An antibody Fv against the MSP domain of CFAP65

A histidine stands on a strand among leucine and alanine side chains, offering both a ring to pack against and nitrogens for hydrogen bonding. It marks the modelled antibody site on the target, the MSP domain of cilia- and flagella-associated protein 65 from Chlamydomonas reinhardtii.

Target sequence: FLHSNPEFGPKVELSSRAVAFPPCRPGERVHQTLLIANSGDTPVAFSFGAAGAALGPLFSAKPAAGVVPPQGHVLVALRFAPTDTRPAAANALVTFNGVASNAVSVSLRGAAHTPRLTTDLP

Starting Fv: VH: EVQLVQSGAEVKKPGASVKVSCKASGYTSDTAMTHWVRQAPGQGLEWIGGIVPKFDFTKYRQKFQGRVTMTADTSTSTVYMELSSLRSEDTAVYYCARKSEELTSPSAENILAVWGQGTLVTVSS VL: DVQVTQSPSSLSASVGDRVTITCRSSQSLVNYLGNNQLSWYLHKPGKAPQLLIYEASNRFSGVPDRFSGSGSGTDFTLTISSLQPEDFATYYCMQNQISPLTFGQGTKVEIK

Predicted starting complex, target first:
Amino acid sequence: FLHSNPEFGPKVELSSRAVAFPPCRPGERVHQTLLIANSGDTPVAFSFGAAGAALGPLFSAKPAAGVVPPQGHVLVALRFAPTDTRPAAANALVTFNGVASNAVSVSLRGAAHTPRLTTDLP
Amino acid sequence: EVQLVQSGAEVKKPGASVKVSCKASGYTSDTAMTHWVRQAPGQGLEWIGGIVPKFDFTKYRQKFQGRVTMTADTSTSTVYMELSSLRSEDTAVYYCARKSEELTSPSAENILAVWGQGTLVTVSS
Amino acid sequence: DVQVTQSPSSLSASVGDRVTITCRSSQSLVNYLGNNQLSWYLHKPGKAPQLLIYEASNRFSGVPDRFSGSGSGTDFTLTISSLQPEDFATYYCMQNQISPLTFGQGTKVEIK
């Protein structure tokens, strides 16, 4: 687990700050799970901003905002839904308690591929 | 339907350790928390802690912190709870429990819909 | 820790009786979505506990209609509208709003 801020702000940890999605084809949707833990004694609100719109058209988070209970955790389903084979990336900025200075960046990366047809080879 | 199958009863002396297993049969998510709950004779239910196997993420009730270790083997869909420095007060039936996949609420992680059969641990001189 | 307290600790009842059990939490159990983080369990000796009610009022699948839950915030009730022979057991409420998860002390429902 990666600690978000050892001296200041809420005591949250994320399961990763770099999420790579499994290979998929254009038109498919693939998911990865992000765990957010709260080791503090007060609830921590989190947000991916604007209901996740900042993730761009190819990535989404569900839920895009919520509350991590004291001494608890939440799971966020991250989705990659490519429309072509270009590599895709986003930096998801997750804010805590509405405080931008405590925000954590989570890089999201994925690429879609089309299977090659294997033909008779020499 | 998921079933949780636990290891058999144990008899231990004070000061020893016990390791109880909980194996999920059927298809299960390794991102769901497996909880451990015990009941001592004549007492109510007591939550011990839980583990999310994929992330090796654990939470322990404060009174067990330092004596309990939860681990997982995702290749076998098995979770373990080890309790050390056993005392007579640790005599109890130990249960593993987890959510049902039919519950989709974000807080469903902590709704204990599926239970193992229980493992009696007896600590006696 | 959030404490949950059940009342009564035990009761004697006959088949066909209406039974009510209350659970009071030391803090509100309403989460940010407006849902109450309280569940009810049935426990018989020698058997694993069984989930009856989740989020205060939702019956879990396979649970008979005679079981219902109500309440919000800090005060919750489990009702068994017509007690059946298989319902003699100990009942627990549990809050799942805040770790550690905490159970009420239990309510033993015995045959009169």
């Amino acid at each position: 687990f990666l600690h978000s801020n050892p001296e200041f702000g809420p005591k949250v940890e994320l399961s990763s700050r770099a999420v790579a999605f499994p290979p998929c084809r254009p038109g498919e949707r693939v998911h990865q799970t992000l765990l957010i833990a709260n080791s503090g004694d007060t609830p921590v609100a989190f947000s991916f901003g604007a209901a996740g719109a900042a993730l761009g058209p190819l990535f989404s988070a569900k839920p895009a905002a919520g509350v991590v209970p004291p001494q608890g955790h939440v799971l966020v389903a991250l989705r990659f839904a490519p429309t072509d084979t270009r590599p895709a990336a986003a930096n998801a900025l997750v804010t805590f308690n509405g405080v931008a200075s405590n925000a954590v960046s989570v890089s999201l990366r994925g690429a879609a591929h089309t299977p090659r047809l294997t033909t008779d080879l020499p | 339907e998921v079933q949780l199958v636990q290891s058999g009863a144990e008899v231990k002396k004070p000061g020893a350790s016990v390791k109880v297993s909980c194996k999920a049969s059927g298809y299960t998510s390794d991102t769901a928390m497996t909880h451990w709950v015990r009941q001592a004779p004549g007492q109510g239910l007591e939550w011990i802690g839980g583990i999310v196997p994929k992330f090796d993420f654990t939470k322990y009730r404060q009174k067990f912190q330092g004596r309990v270790t939860m681990t997982a083997d995702t290749s076998t869909s098995t979770v373990y709870m080890e309790l050390s420095s056993l005392r007579s007060e640790d005599t109890a039936v130990y249960y593993c429990a987890r959510k049902s996949e039919e519950l989709t609420s974000p807080s469903a992680e902590n709704i204990l819909a599926v239970w193992g059969q229980g493992t009696l641990v007896t600590v006696s001189s | 820790d959030v404490q949950v307290t059940q009342s009564p600790s035990s009761l004697s009842a006959s088949v066909g009786d209406r039974v009510t059990i209350t659970c009071r939490s030391s803090q509100s159990l309403v989460n940010y979505l407006g849902n109450n983080q309280l569940s009810w369990y049935l426990h018989k000796p020698g058997k694993a506990p069984q989930l009856l009610i989740y989020e205060a009022s939702n019956r879990f699948s396979g649970v008979p209609d005679r079981f219902s839950g109500s309440g919000s915030g800090t005060d919750f009730t489990l009702t068994i509208s017509s007690l059946q022979p298989e319902d003699f057991a100990t009942y627990y409420c549990m809050q799942n709003q805040i770790s550690p998860l905490t159970f009420g002390q239990g309510t033993k429902v015995e045959i009169k």

Every structure and every effect on binding here is a computer model's prediction, not a measurement. Numbering is sequential along each chain, and antibody residues are marked heavy or light.

At the start, heavy Met33 and Phe57 meet that histidine, target His73, while heavy Val52, Phe55 and Phe57 gather around target Leu35. The light chain lies along the target from Gly66 to Gln71.

Heavy Phe55→Tyr with heavy Glu109→Gln is predicted to destabilize the complex. The CDR-H2 phenylalanine rests on target Ser15, Thr33 and Leu35, and the CDR-H3 glutamate on target Leu75. The mutant cannot be placed reliably. Burying a new hydroxyl may be costly, but either mutation could be responsible.

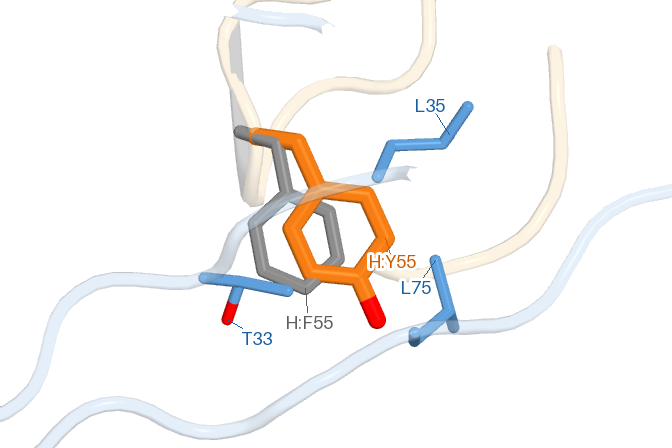
Heavy Phe55→Tyr, with the old binder overlaid on the new pose: old side chain gray, new one orange, and target Thr33, Leu35 and Leu75 blue. Here and below, any dashes link polar atoms that lie close in one sampled model; the text goes by what most predictions agree on, which may be fewer bonds.

With heavy Thr31→Tyr and heavy Glu109→Trp, predicted binding is reduced. The CDR-H1 threonine lies against target Thr33 and the glutamate against target Leu75. Large rings may not fit these places, and the mutant's orientation is uncertain.

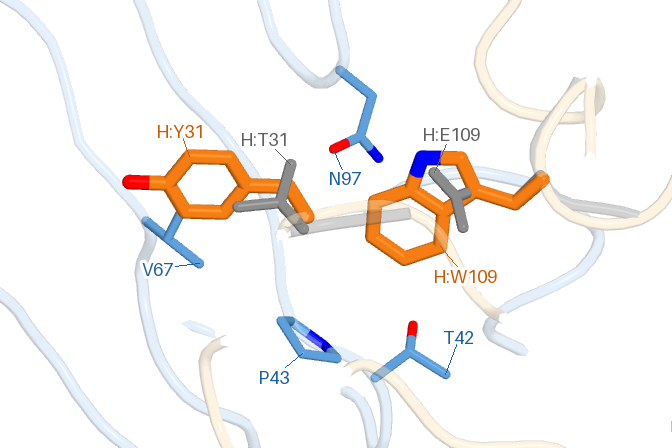
Heavy Thr31→Tyr and Glu109→Trp, overlaid in the new pose, with target Thr42, Pro43, Val67 and Asn97.

Light Tyr32→Phe lowers predicted binding. This CDR-L1 tyrosine covers target Gly66 and Val67, and without its hydroxyl no dependable arrangement emerges. The hydroxyl seems to matter, although the packing contacts do not show why.

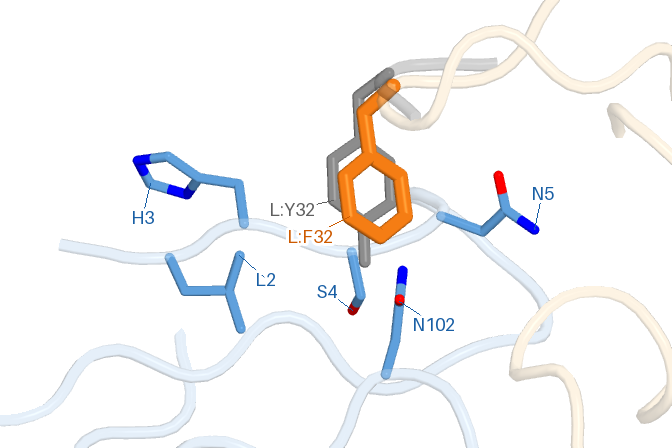
Light Tyr32→Phe, overlaid in the new pose, with target Leu2, His3, Ser4, Asn5 and Asn102.

Pairing heavy Glu102→Leu with light Ile98→Val is expected to destabilize the complex. The CDR-H3 glutamate has no lasting partner on the target, whereas the CDR-L3 isoleucine meets target Pro70. The mutant's placement is doubtful, and the two effects cannot be separated.

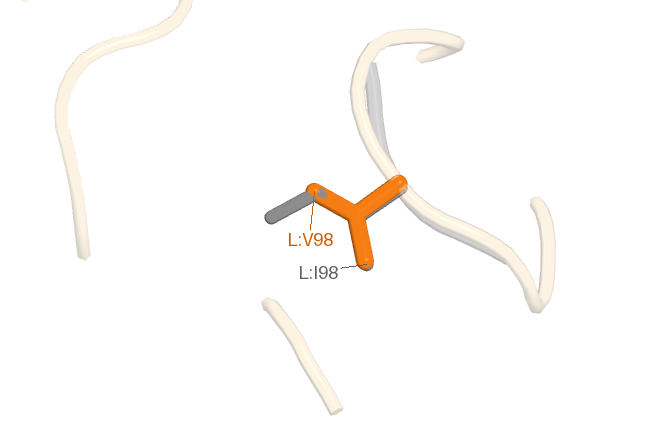
Light Ile98→Val, overlaid in the new pose, with no target residue near enough to draw.

Heavy Val52→Ile with heavy Leu103→Phe improves predicted binding, and this mutant becomes the baseline. One carbon larger, the CDR-H2 side chain shifts from target Leu35 to His73, plausibly filling space beside the ring. Heavy position 103, in CDR-H3, makes no consistent target contact before or after. Light Ile98 loosens from target Pro70.

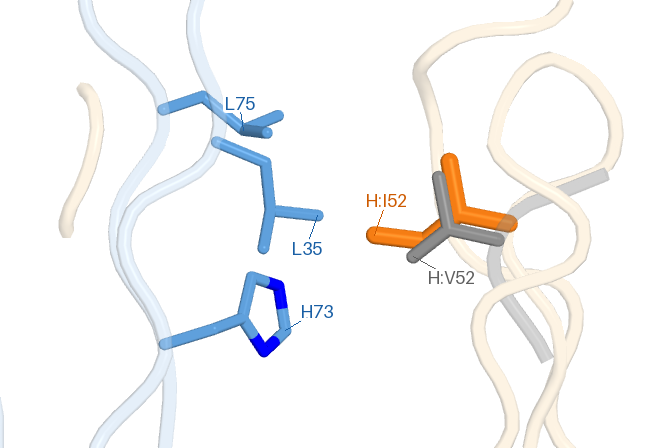
Heavy Val52→Ile with target Leu35, His73 and Leu75.

Light Gln97→Tyr leaves predicted binding about unchanged and is not kept. The CDR-L3 glutamine only grazes target Pro69, while tyrosine settles against it. Light Ile98 regains target Pro70, and light Ser99 hydrogen-bonds to the backbone of target Gln71, yet these additions bring no clear benefit.

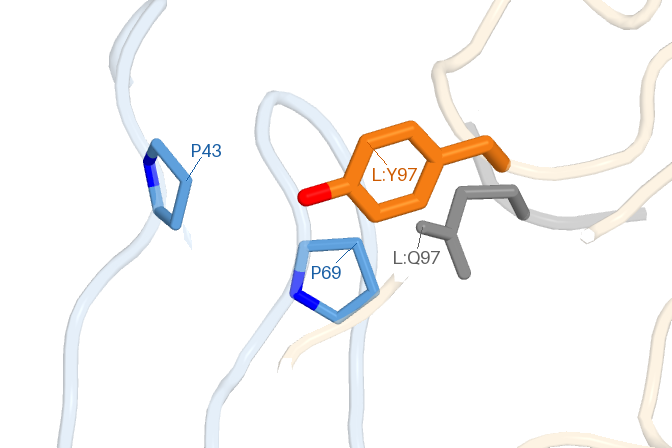
Light Gln97→Tyr with target Pro43 and Pro69.

Heavy Thr34→Ile with light Leu33→Gln is predicted to be neutral, so the baseline stands. Neither position, in CDR-H1 and CDR-L1 respectively, engages the target, but contacts shift elsewhere. Heavy Lys59 moves its hydrogen bond from target Gln71 to His73, heavy Pro106 reaches target Val74, and light Ile98 recovers target Pro70. Heavy Thr31 and Phe57 release target Thr33 and His73 respectively, perhaps offsetting the gains.

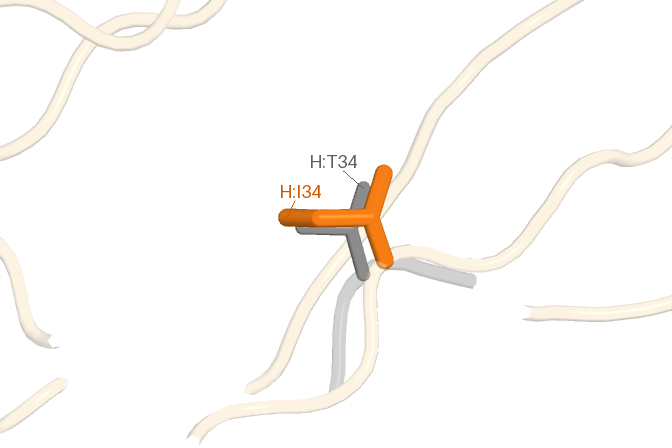
Heavy Thr34→Ile, with no target residue close enough to show.

After heavy Thr104→Asp, predicted binding is essentially unchanged, and threonine stays. Neither side chain holds on to the target from this CDR-H3 position, which may be why the charge is tolerated. Light Ile98 again closes on target Pro70.

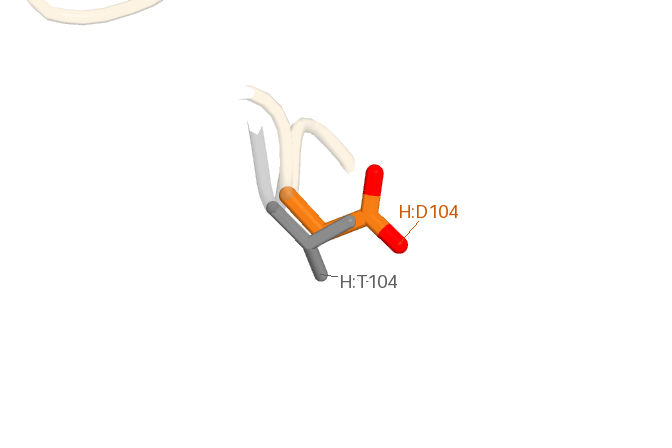
Heavy Thr104→Asp, with no target residue in drawing range.

Heavy Lys54→Leu with heavy Phe55→Tyr is predicted to destabilize the complex severely. Leucine cannot make the CDR-H2 lysine's hydrogen bond to target Gln32, and tyrosine alters the ring seated on target Ser15, Thr33 and Leu35. No trustworthy pose remains. Both mutants carrying this tyrosine fare poorly, though neither tests it alone.

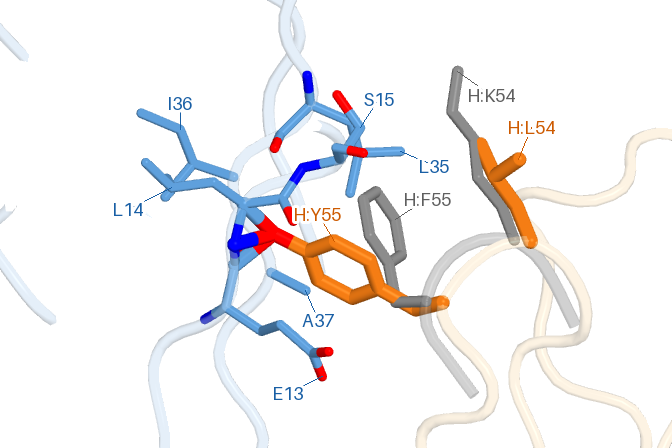
Heavy Lys54→Leu and Phe55→Tyr, overlaid in the new pose, with target Glu13 to Ser15 and Leu35 to Ala37.

Heavy Pro106→Leu makes little difference to predicted binding and is set aside. This CDR-H3 position trades target Pro63 for Leu75, Val76 and Ala77. Heavy Glu109 gains packing and a hydrogen bond with target His73, but heavy Lys59 loses its bond to target Gln71. The exchange appears roughly even.

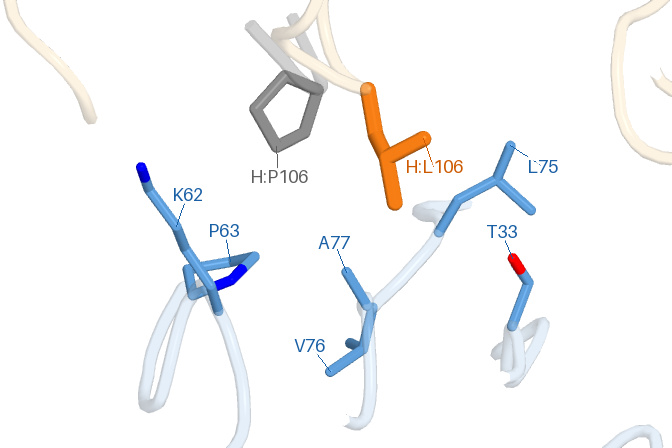
Heavy Pro106→Leu with target Pro63, Leu75, Val76 and Ala77.

Light Ile98→Val with light Leu101→Tyr is predicted to stabilize the complex slightly, and both CDR-L3 mutations join the baseline. Valine, like isoleucine, only brushes target Pro70, and light position 101 has no regular target contact in either form. The contacts do not explain the gain.

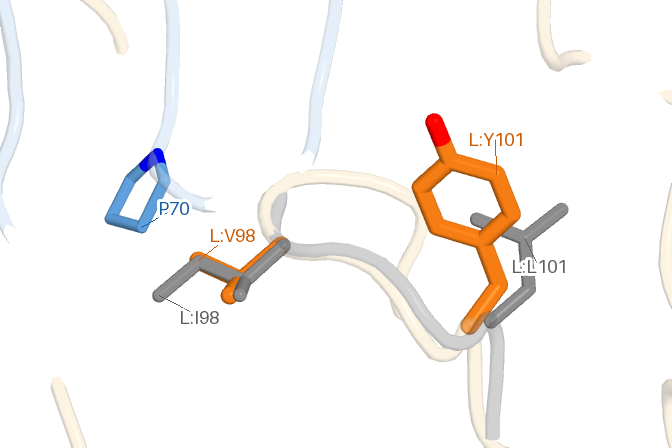
Light Ile98→Val and Leu101→Tyr with target Pro70.

With heavy Glu102→Trp and light Asn58→Ser, predicted binding falls. Neither the CDR-H3 position nor the CDR-L2 position engages the target, so the effect is probably indirect. Light Val98 tightens against target Pro70, while heavy Thr31 leaves target Thr33.

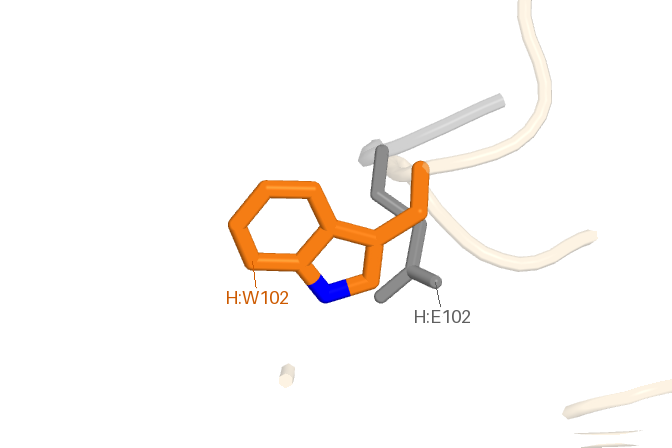
Heavy Glu102→Trp, with no target residue near enough to include.

Heavy Asp30→Ser with heavy Glu109→Asp leaves predicted binding much the same, and neither is retained. Heavy position 30, in CDR-H1, remains without a steady partner. The glutamate skims target His73 and Leu75, whereas the shorter aspartate hydrogen-bonds to His73. That bond may only repay the cost of displacing water.

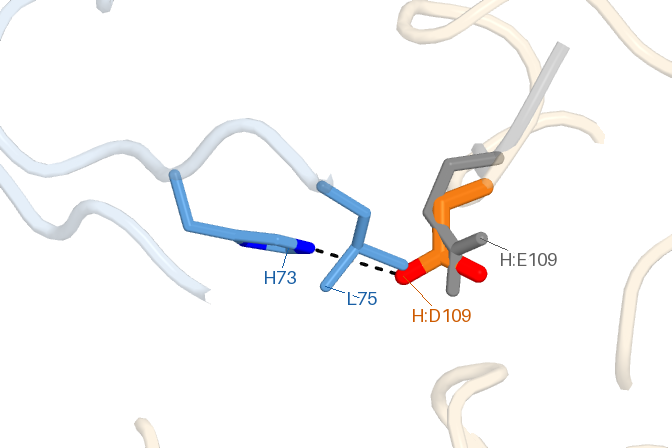
Heavy Glu109→Asp with target His73 and Leu75.

Heavy Ile52→Val greatly reduces predicted binding. Isoleucine presses against target His73, and with one methyl group removed the Fv has no well-defined placement. This reversal isolates heavy Ile52 as important in the current baseline and suggests that it contributes to the earlier gain made alongside heavy Phe103.

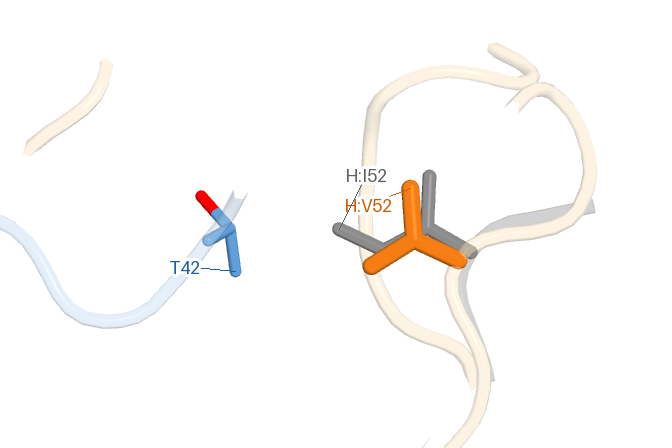
Heavy Ile52→Val, overlaid in the new pose, with target Thr42.

Heavy Lys54→Gln with light Ser99→Trp is predicted to destabilize the complex sharply. In the baseline, the lysine lightly touches target Gln32, and the CDR-L3 serine grazes target Pro70 and Gln71. No reliable pose is found for the mutant. Tryptophan may be too bulky there, but losing the lysine could also matter.

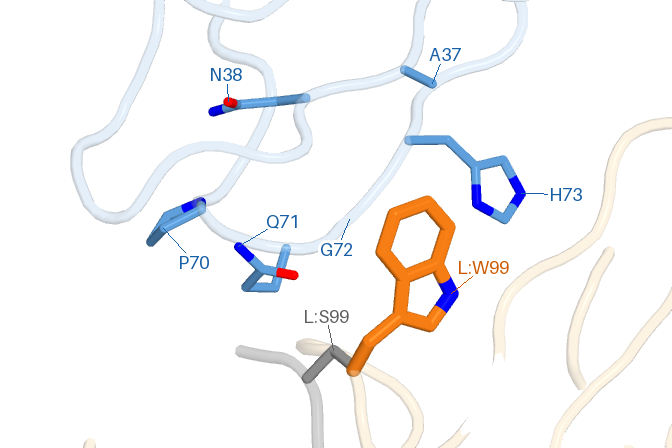
Light Ser99→Trp with target Ala37, Asn38 and Pro70 to His73.

Light Gln97→Tyr, now beside light Val98 and Tyr101, slightly improves predicted binding and is kept. A glancing contact with target Pro69 becomes firm packing, in keeping with proline's general liking for aromatic rings. Light Val98 settles on target Pro70, and heavy Pro106 leaves target Pro63. Since the same mutation is neutral in the earlier baseline, its small benefit may depend on its neighbours.

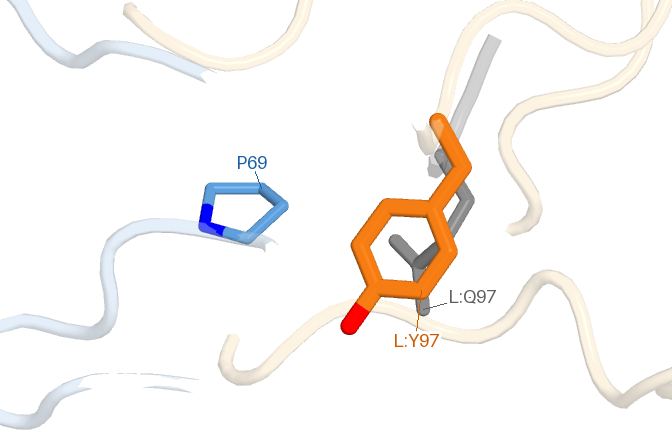
Light Gln97→Tyr with target Pro69.

The best design carries heavy Val52→Ile and Leu103→Phe with light Gln97→Tyr, Ile98→Val and Leu101→Tyr. Its predicted binding is much improved over the start, and its interface is modelled with moderate confidence.

Final Fv: VH: EVQLVQSGAEVKKPGASVKVSCKASGYTSDTAMTHWVRQAPGQGLEWIGGIIPKFDFTKYRQKFQGRVTMTADTSTSTVYMELSSLRSEDTAVYYCARKSEEFTSPSAENILAVWGQGTLVTVSS VL: DVQVTQSPSSLSASVGDRVTITCRSSQSLVNYLGNNQLSWYLHKPGKAPQLLIYEASNRFSGVPDRFSGSGSGTDFTLTISSLQPEDFATYYCMQNYVSPYTFGQGTKVEIK

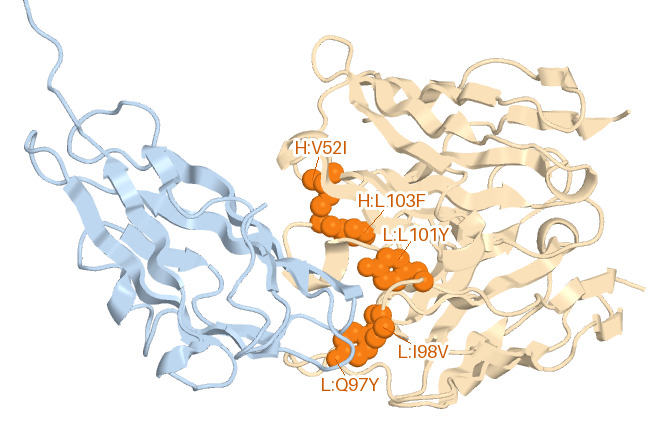
The final complex, target pale blue and binder pale orange, with side chains that differ from the start as orange spheres.

The predictions favor a nonpolar cover over target His73 and Leu35: heavy Met33, isoleucine rather than valine at heavy 52, and phenylalanines at heavy 55 and 57. Around it, heavy Thr31 meets target Thr33 and heavy Lys59 hydrogen-bonds to target Gln71. The predictions also favor light Tyr32, hydroxyl included, over target Gly66 and Val67 and, more mildly, light Tyr97 on target Pro69, with compact light Val98 and Ser99 along target Pro70 and Gln71. On the weaker evidence of paired mutations, they disfavor replacing heavy Lys54 or Glu102, tyrosine at heavy 55, and large rings at heavy 31, heavy 109 or light 99. Extra contacts alone often leave predicted binding unchanged.